Editing a nanobody against a colicin-like immunity protein

The target is a self-protective colicin-like immunity protein from Pasteurellaceae.

Target sequence: MAKSLMLQYALDFHKGHVPVTQFADLFFDLFYDNKQSSNEEEAAAEATIFLCVDAYSPDVPKDQMEIAELCRMSEMKLRKEVEDALKRANVL

Starting nanobody, numbered sequentially along the chain: QVQLVESGGGLVQAGGSLRLSCAASGYTISIAGMGWFRQAPGKEREGVAAMNVVTGDTLYADSVKGRFTISRDKGKNTVYLQMDSLKPEDTATYYCAAYVVVGRGLHEYQWGQGTQVTVSS

Structure prediction before any mutation:
Amino acid sequence: MAKSLMLQYALDFHKGHVPVTQFADLFFDLFYDNKQSSNEEEAAAEATIFLCVDAYSPDVPKDQMEIAELCRMSEMKLRKEVEDALKRANVL
Amino acid sequence: QVQLVESGGGLVQAGGSLRLSCAASGYTISIAGMGWFRQAPGKEREGVAAMNVVTGDTLYADSVKGRFTISRDKGKNTVYLQMDSLKPEDTATYYCAAYVVVGRGLHEYQWGQGTQVTVSS
Repeated sequence: MAKSLMLQYALDFHKGHVPVTQFADLFFDLFYDNKQSSNEEEAAAEATIFLCVDAYSPDVPKDQMEIAELCRMSEMKLRKEVEDALKRANVL
Repeated sequence: QVQLVESGGGLVQAGGSLRLSCAASGYTISIAGMGWFRQAPGKEREGVAAMNVVTGDTLYADSVKGRFTISRDKGKNTVYLQMDSLKPEDTATYYCAAYVVVGRGLHEYQWGQGTQVTVSS
């Protein structure tokens, strides 16, 4: 199967080649500005990683409501979720 | 852009059970979290239960821990609130809420219209 360019970037992040803040910013823009992969497993991974990078907040809480706080994601959690998503898409 | 429709409310005796459903439609890929809130007449709206859509992690208000359970179907478009051991104090309008990505660093809550739960003694 052809691999998504977004997922290739996520693989580079997984390998430690991309700093987390750069990854989160650029992946968000890539997902928001581009069509998802026609491969269903890749599209699911792209969407999952998008929600993860959105949830990543290195500095400041944005909301006081319980749902917002529950959805925040640390760098450690982001890396775990990206790894799991890549495995589900057969990129790892 | 996301629409939420609650169902499953009704009248039940104390000690009884109800299951609420919330069906999401529209641009559901942008939903990062979902939850249930409630509001009784003359009181402020309060959070009841919430779920992280990616991880499945949950959070409950202290007043409902051990009695209420939030869950979702495998399709991720419907969440449920199982309410057991209901008390008259649980009487309220229950609202489904979605925490939605609307831009970089921008989120908003989307709300359903609510479903009434009345617990009689």

None of these nanobodies has been made or assayed, so every structure and binding outcome is computed rather than measured.

1. Engagement of the target by the A32D/G105W variant is predicted to wane relative to the parent, meaning the best design so far. In the parent, CDR1 Ala32 grazes target Leu51 and Cys71, and CDR3 Gly105 has no stable contact. The variant cannot be placed on the target with confidence. A carboxylate beside nonpolar residues, or a bulky indole replacing a flexible glycine, could be responsible. The starting design stays the parent.

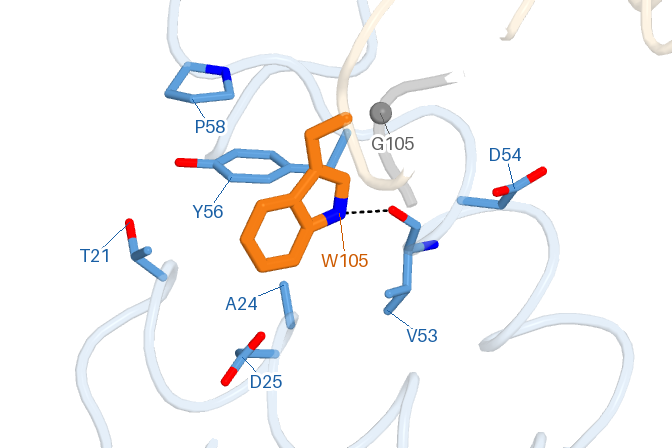
G105W near target Asp25, Asp54 and Tyr56, with the old side chain in gray, the new one in orange and the target's residues in blue. Only one of the repeated predictions is pictured each time, with dashes for its possible hydrogen bonds; the text goes by what most predictions agree on, which may be fewer bonds.

2. T55I/Y99W seems to leave predicted affinity intact. In CDR2, Ile55 lies against target Lys77 and Glu81 as threonine does. In CDR3, Trp99 keeps the tyrosine's contacts with target Ile67, Ala68 and Cys71 and extends to Val60, while binder Val54 loses target Glu81. The small gain and loss may cancel, and neither edit is kept.

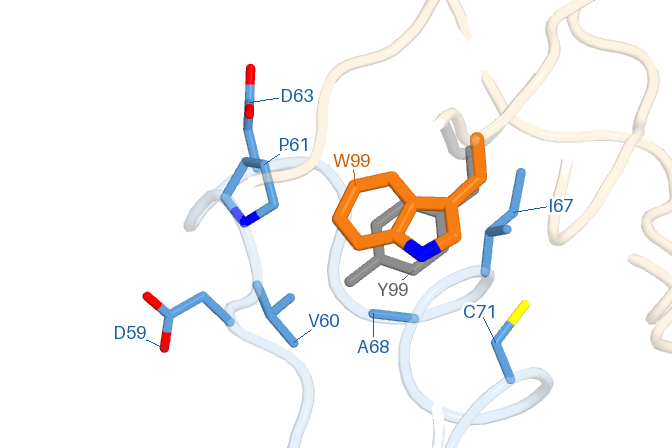
Y99W beside target Val60, Ile67, Ala68 and Cys71.

3. If I29F/A32P is introduced, the computed verdict for binding is essentially no change. Both positions are in CDR1. Phe29 retains the isoleucine's contact with target Phe31 but gives up Ala47, whereas Pro32 settles against target Leu51 and Cys71, which alanine only brushes. Nonpolar contact appears to be redistributed, and the parent stands.

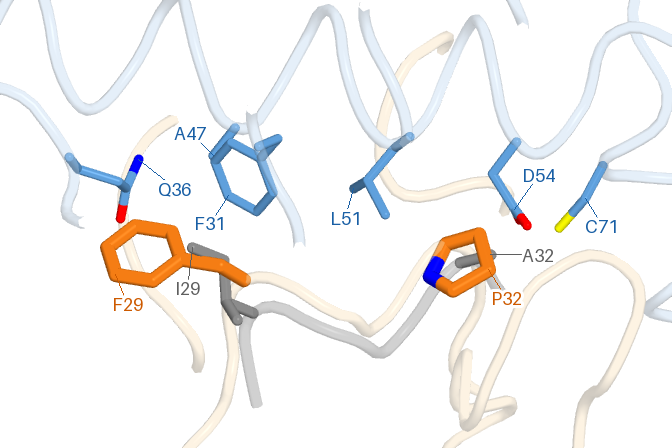
I29F and A32P with target Phe31, Ala47, Leu51 and Cys71.

4. The G33V/V101F variant is likely to bind the target less avidly than the parent. CDR1 Gly33 sits at the edge of target Ile67 and Cys71, and CDR3 Val101 nestles against target Phe28, Phe50 and Asp54. With both enlarged, no reliable binding arrangement emerges. Crowding at either site is plausible, and both edits are dropped.

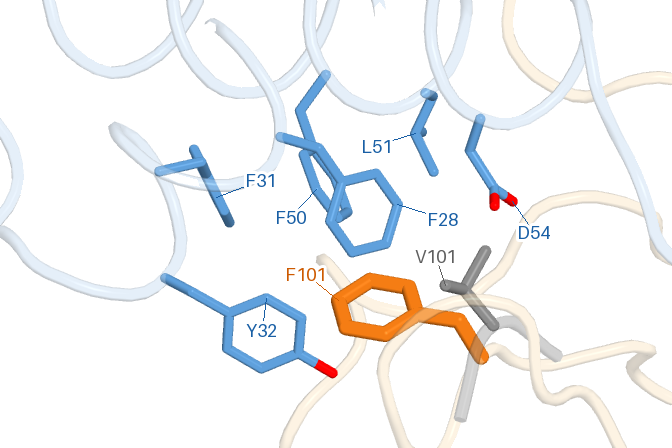
V101F among target Phe28, Phe50 and Asp54.

5. In the I29Y/G103I variant, predicted recognition of the target is about equal to the parent's. Tyr29 touches target Phe31 but loses Ala47, as phenylalanine does in variant 3. In CDR3, Ile103 merely skims target Phe28 and Tyr32, just like glycine. Added hydrophobic bulk offers little unless it meets a surface, and the parent is unchanged.

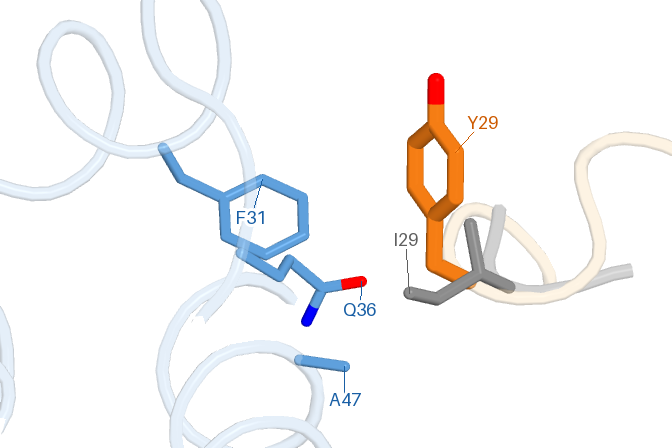
I29Y near target Phe31, Gln36 and Ala47.

6. The G33A/Y99W interface is predicted to be far better than the parent's. The methyl of Ala33 rests on target Ile67, which glycine hardly reaches. Trp99 keeps target Ile67, Ala68 and Cys71 and adds both packing and a hydrogen bond with Gln64, a combination well suited to an indole's broad face and NH group. Binder Thr55 loses target Lys77, and binder Tyr109 loses target Ile67. Since Y99W brings no net gain in variant 2, the alanine and tryptophan may work together. This variant becomes the parent.

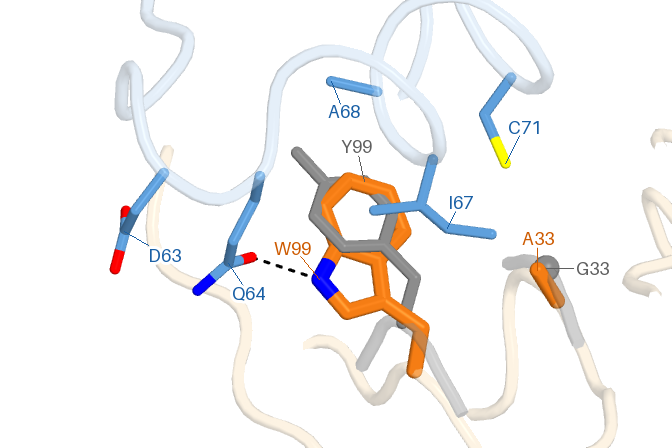
G33A and Y99W against target Gln64, Ile67, Ala68 and Cys71.

7. Engagement of the target by the S30N/V53T variant is predicted to intensify. CDR1 Asn30 lightly touches target Phe50 as well as the Leu51 that serine grazes. CDR2 Thr53, like valine, only brushes target Leu51. Such marginal contacts do not explain the gain, and neither edit can be credited alone. Both are carried into the new parent.

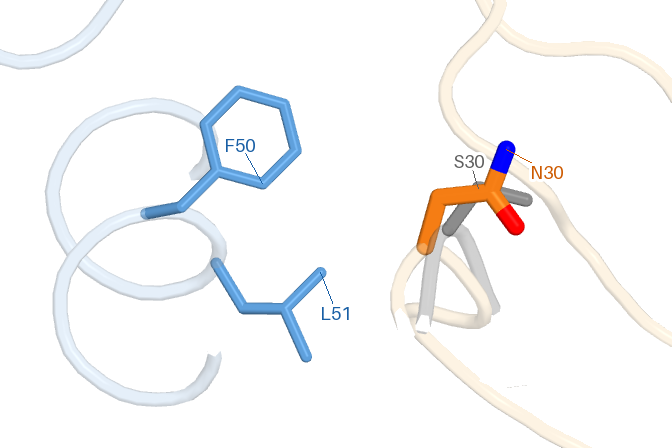
S30N beside target Phe50 and Leu51.

8. N30L/Y109L seems to diminish predicted affinity. Leu30 makes firmer contact with target Phe50 than asparagine does, while CDR3 Leu109 grazes target Ile67 without the tyrosine's light touch on Gln64. Elsewhere, binder Trp99 gains target Asp63 but loses its hydrogen bond to Gln64, and binder Ala33 and Val54 lose target Ile67 and Glu81, respectively. Those losses probably outweigh the local gain, and the edits are discarded.

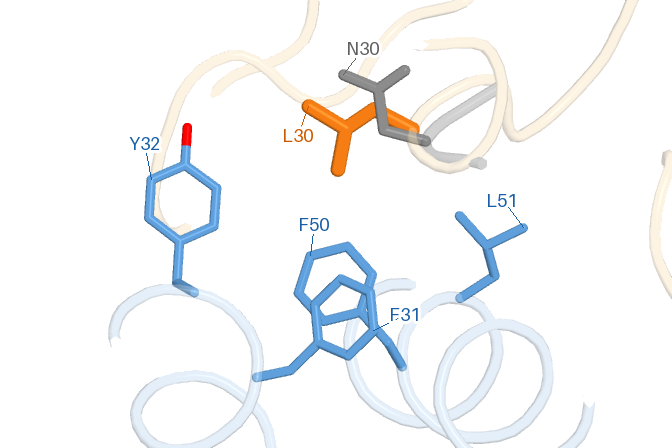
N30L near target Phe31, Phe50 and Leu51.

9. If A33G/T53V is introduced, the computed verdict for binding is severe impairment. Both edits restore starting residues. Val53 grazes target Leu51 as threonine does, but Gly33 no longer sits firmly on target Ile67, which binder Ala50 and Tyr109 now contact. Binder Trp99 loses its hydrogen bond to target Gln64, and binder Leu59 loses target Glu66. Because variant 6 has that bond with Val53 present, the missing methyl is the likelier cause. The parent is retained.

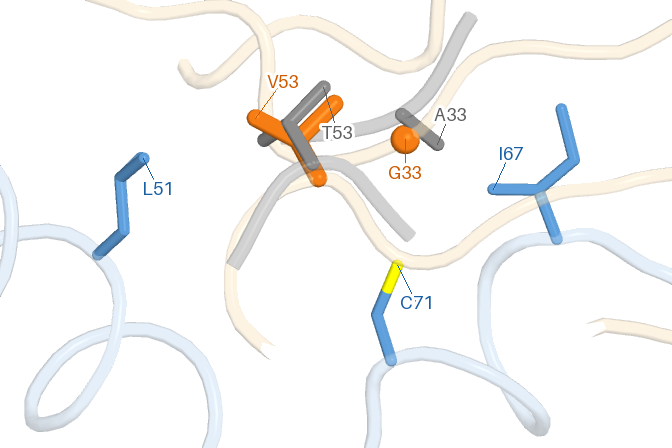
A33G and T53V with target Leu51, Ile67 and Cys71.

10. The A32K/W99Y variant is likely to bind much less avidly than the parent. Lys32 reaches farther than alanine, lying against target Cys71 and forming a salt bridge with Asp54. Tyr99 keeps only target Ile67 and Ala68, surrendering the tryptophan's hold on Val60, Gln64 and Cys71. Binder Ala50 and Tyr109 gain target Ile67, and binder His107 gains packing with target Asp54. These additions apparently cannot replace the indole, although the lysine may carry its own cost. Neither edit is kept.

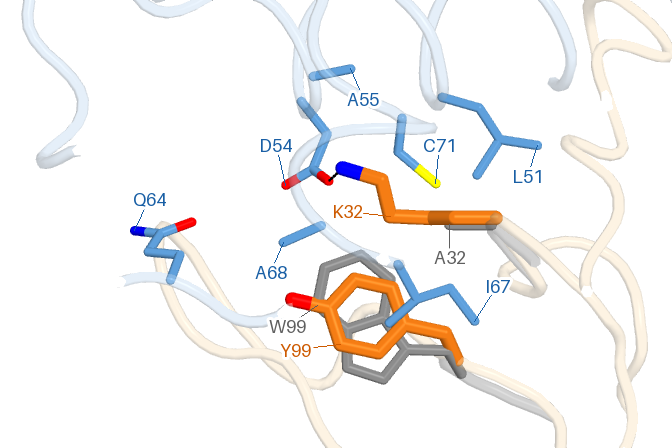
A32K and W99Y with target Asp54, Gln64, Ile67, Ala68 and Cys71.

11. In the L59K/W99S variant, predicted recognition is far poorer than in the parent. CDR2 Lys59 stays on target Leu70 and trades the leucine's contact with Glu66 for a salt bridge to Glu69. Little Ser99 reaches only target Ile67, which binder Tyr109 also picks up. Again a new charge pair, which must compete with water, seems a poor exchange for broad aromatic packing. The parent stays.

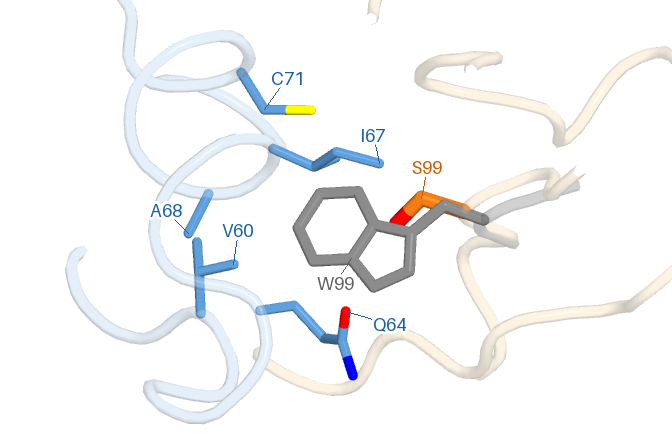
W99S facing target Val60, Gln64, Ile67, Ala68 and Cys71.

12. The V54F/T55S interface is predicted to be far worse than the parent's. In CDR2, Val54 fits against target Leu51, Cys52 and Glu81. Phe54 keeps the latter two and adds Thr48 and Met73, but leaves Leu51. Ser55 loses the threonine's faint contacts with target Met73, Lys77 and Glu81. Touching more residues need not mean fitting better, and both edits are rejected.

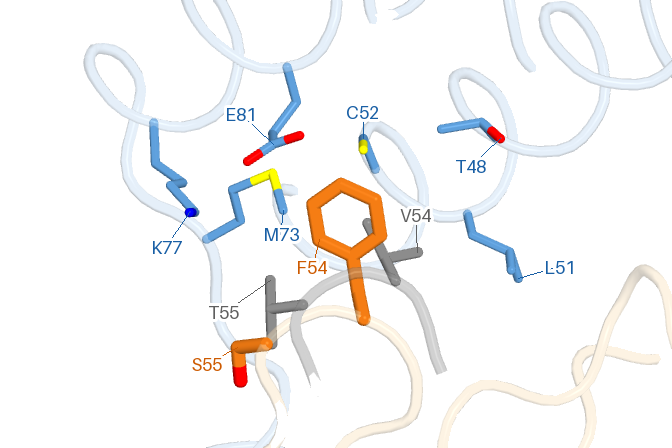
V54F and T55S among target Thr48, Leu51, Cys52, Met73, Lys77 and Glu81.

13. Engagement of the target by the V54F/G105Y variant is predicted to wane sharply. Phe54 again exchanges target Leu51 for Thr48 and Met73. Where Gly105 skims target Asp59, Tyr105 hydrogen-bonds to Asp25 and leans on Ser57. Binder Tyr109 gains target Gln64, while binder Ile29 loses target Phe31. Two large setbacks now share V54F, suggesting that this site prefers a compact side chain, though the edit is never tested alone. The parent is unchanged.

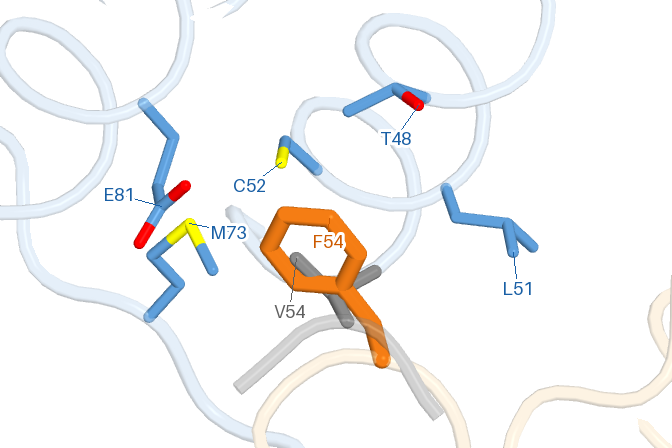
V54F among target Thr48, Leu51, Cys52, Met73 and Glu81.

14. I29F/G105S seems to enhance predicted affinity. Phe29 preserves the isoleucine's contacts with target Phe31 and Ala47 and spreads onto Gln36 and Ala43. Ser105 closes up against target Asp59, and binder Tyr27 gains a hydrogen bond to target Gln36. The phenyl ring covers more ground than in variant 3, so its value may depend on the surrounding edits. The credit cannot be divided, and both edits enter the new parent.

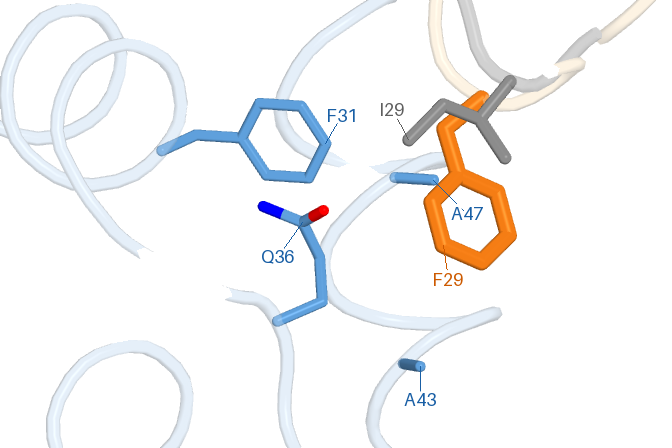
I29F against target Phe31, Gln36, Ala43 and Ala47.

15. If A32V/A33S is introduced, the computed verdict for binding is strong impairment. Val32 presses on target Cys71, which alanine only grazes, and Ser33 still meets target Ile67. However, binder Tyr27 loses its bond to target Gln36, while binder Phe29 and Trp99 lose target Ala43 and Ala68, respectively. A branched side chain may displace CDR1, or a hydroxyl may sit poorly against isoleucine. Both edits are dropped.

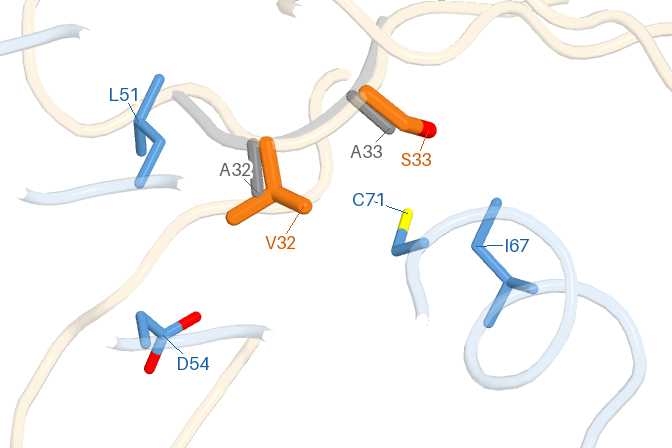
A32V and A33S with target Leu51, Ile67 and Cys71.

16. The G103T/Y109R variant is likely to bind far less avidly than the parent. Thr103 adds only a glancing contact with target Asp54 to the glycine's with Phe28 and Tyr32. Arg109 abandons the tyrosine's loose contacts with target Gln64 and Ile67 for a salt bridge with Asp63. Meanwhile, binder Trp99 loses packing with target Gln64, and binder Tyr27 and Phe29 lose their bond to target Gln36 and contact with Ala43, respectively. The new charge pair may pull the nanobody out of register. The parent stands.

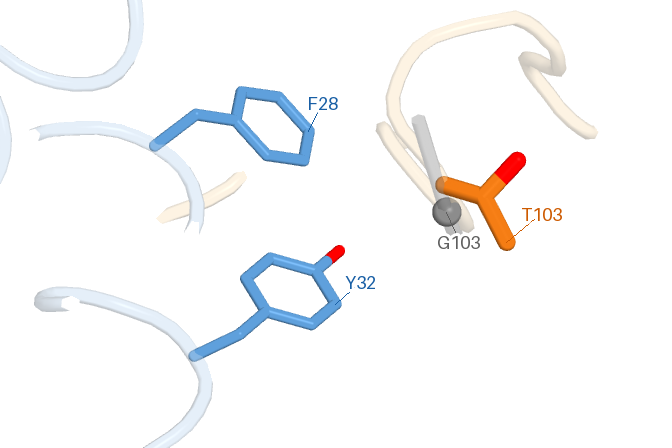
G103T near target Phe28 and Tyr32.

17. In the A32L/L59I variant, predicted recognition is poorer than in the parent. Leu32 makes fuller contact than alanine, reaching target Leu51, Ala55 and Cys71, while Ile59 keeps target Leu70 but loses Glu66. The bond from binder Tyr27 to target Gln36 and the contact of binder Phe29 with target Ala43 disappear again. Filling space at position 32 may come at the expense of the rest of CDR1, and neither edit is adopted.

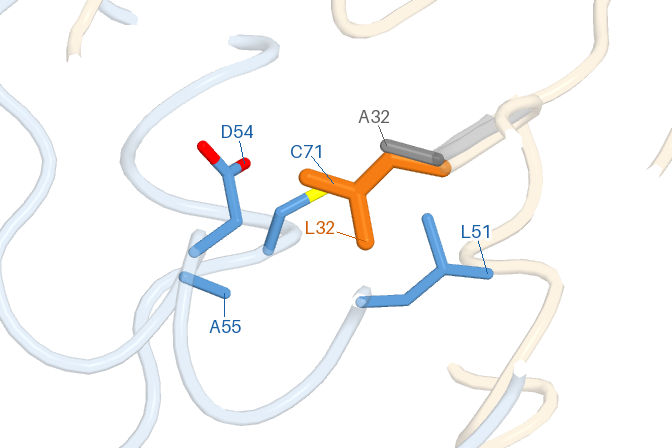
A32L beside target Leu51, Ala55 and Cys71.

18. The I31L/L59V interface is predicted to be much worse than the parent's. CDR1 Leu31 brushes target Leu51 just as isoleucine does. Val59 only skims target Met65 and Leu70, whereas leucine lies firmly on Glu66 and Leu70. Binder Phe29 and Ala33 also lose target Ala43 and Ile67, respectively. Valine is probably too short here, though the CDR1 edit may contribute. The parent is kept.

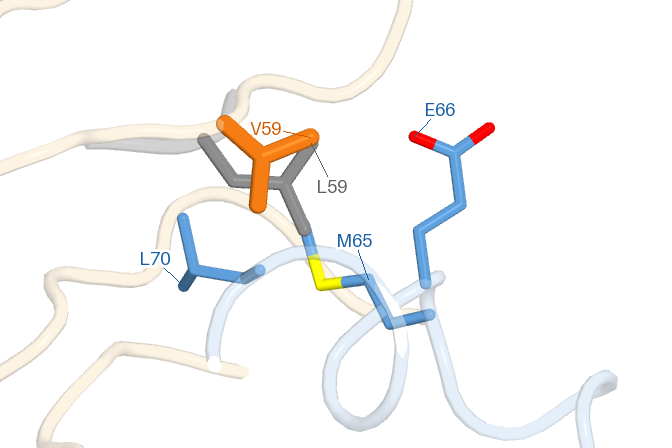
L59V near target Met65, Glu66 and Leu70.

19. Engagement of the target by the W99Y/S105G variant is predicted to wane. Tyr99 holds target Ile67 and Cys71 but loses Val60, Ala68 and Gln64, including the hydrogen bond. Gly105 falls back to a slight touch on target Asp59, and binder Tyr27 loses its bond to target Gln36. Both reversions remove contact, so either may contribute, and neither is kept.

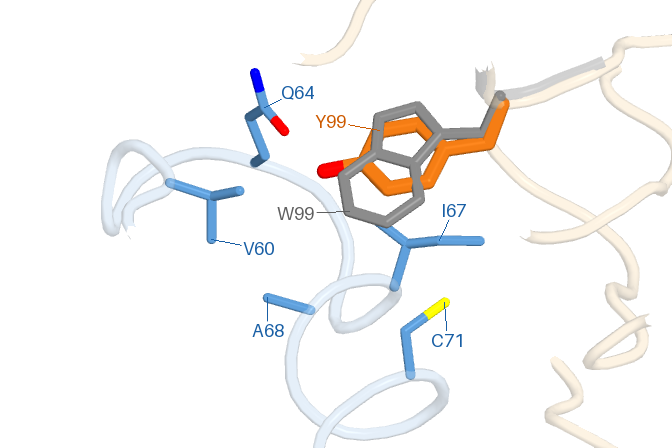
W99Y facing target Val60, Gln64, Ile67, Ala68 and Cys71.

The best design overall is variant 14, which carries I29F/S30N/G33A/V53T/Y99W/G105S. Its interface is modelled with confidence, and it is predicted to bind far better than the starting nanobody.

Final sequence: QVQLVESGGGLVQAGGSLRLSCAASGYTFNIAAMGWFRQAPGKEREGVAAMNTVTGDTLYADSVKGRFTISRDKGKNTVYLQMDSLKPEDTATYYCAAWVVVGRSLHEYQWGQGTQVTVSS

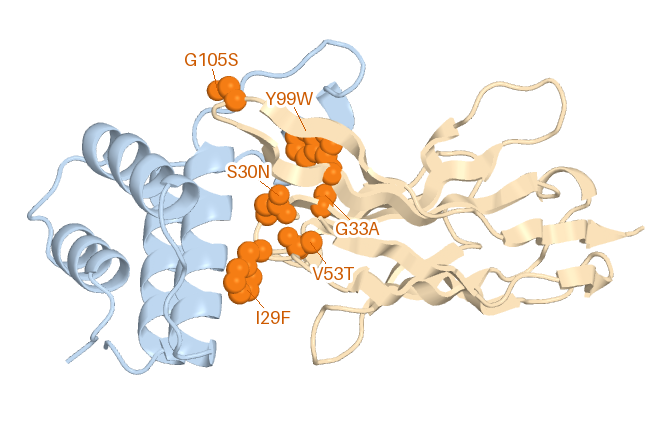
The final complex, with the target in pale blue, the binder in pale orange and the side chains that differ from the start as orange spheres.

Against this target, the predictions favor close coverage of the helical surface at target Ile67, Ala68, Leu70 and Cys71. The binder supplies it with tryptophan at 99, which also hydrogen-bonds to target Gln64, and a small nonpolar alanine at 33. Binder Asn52 bonds to the backbone of target Leu70, and leucine at 59 spans target Glu66 and Leu70.

Around that center, the models favor phenylalanine at 29 against target Phe31, with binder Tyr27 bonding to target Gln36. Compact valines suit 54, against target Leu51 and Cys52, and 101, against target Phe28 and Phe50. Serine at 105 meets target Asp59, and Asn30 and Thr53 accompany a gain that contacts do not explain. Several polar anchors are never edited, so their importance is untested: binder Arg104 pairs with target Asp25 and Asp29, binder His107 bonds to target Asp54, and the backbone of binder Val102 bonds to target Tyr32.

The predictions argue against shrinking Trp99, replacing Ala33 or Leu59, or putting phenylalanine at 54 or 101. At 32, only the proline variant holds level with alanine. Since edits always come in pairs, these position-by-position preferences remain inferences. Overall, the models favor preserving the fitted contacts, as no variant that adds a salt bridge at their expense comes out ahead.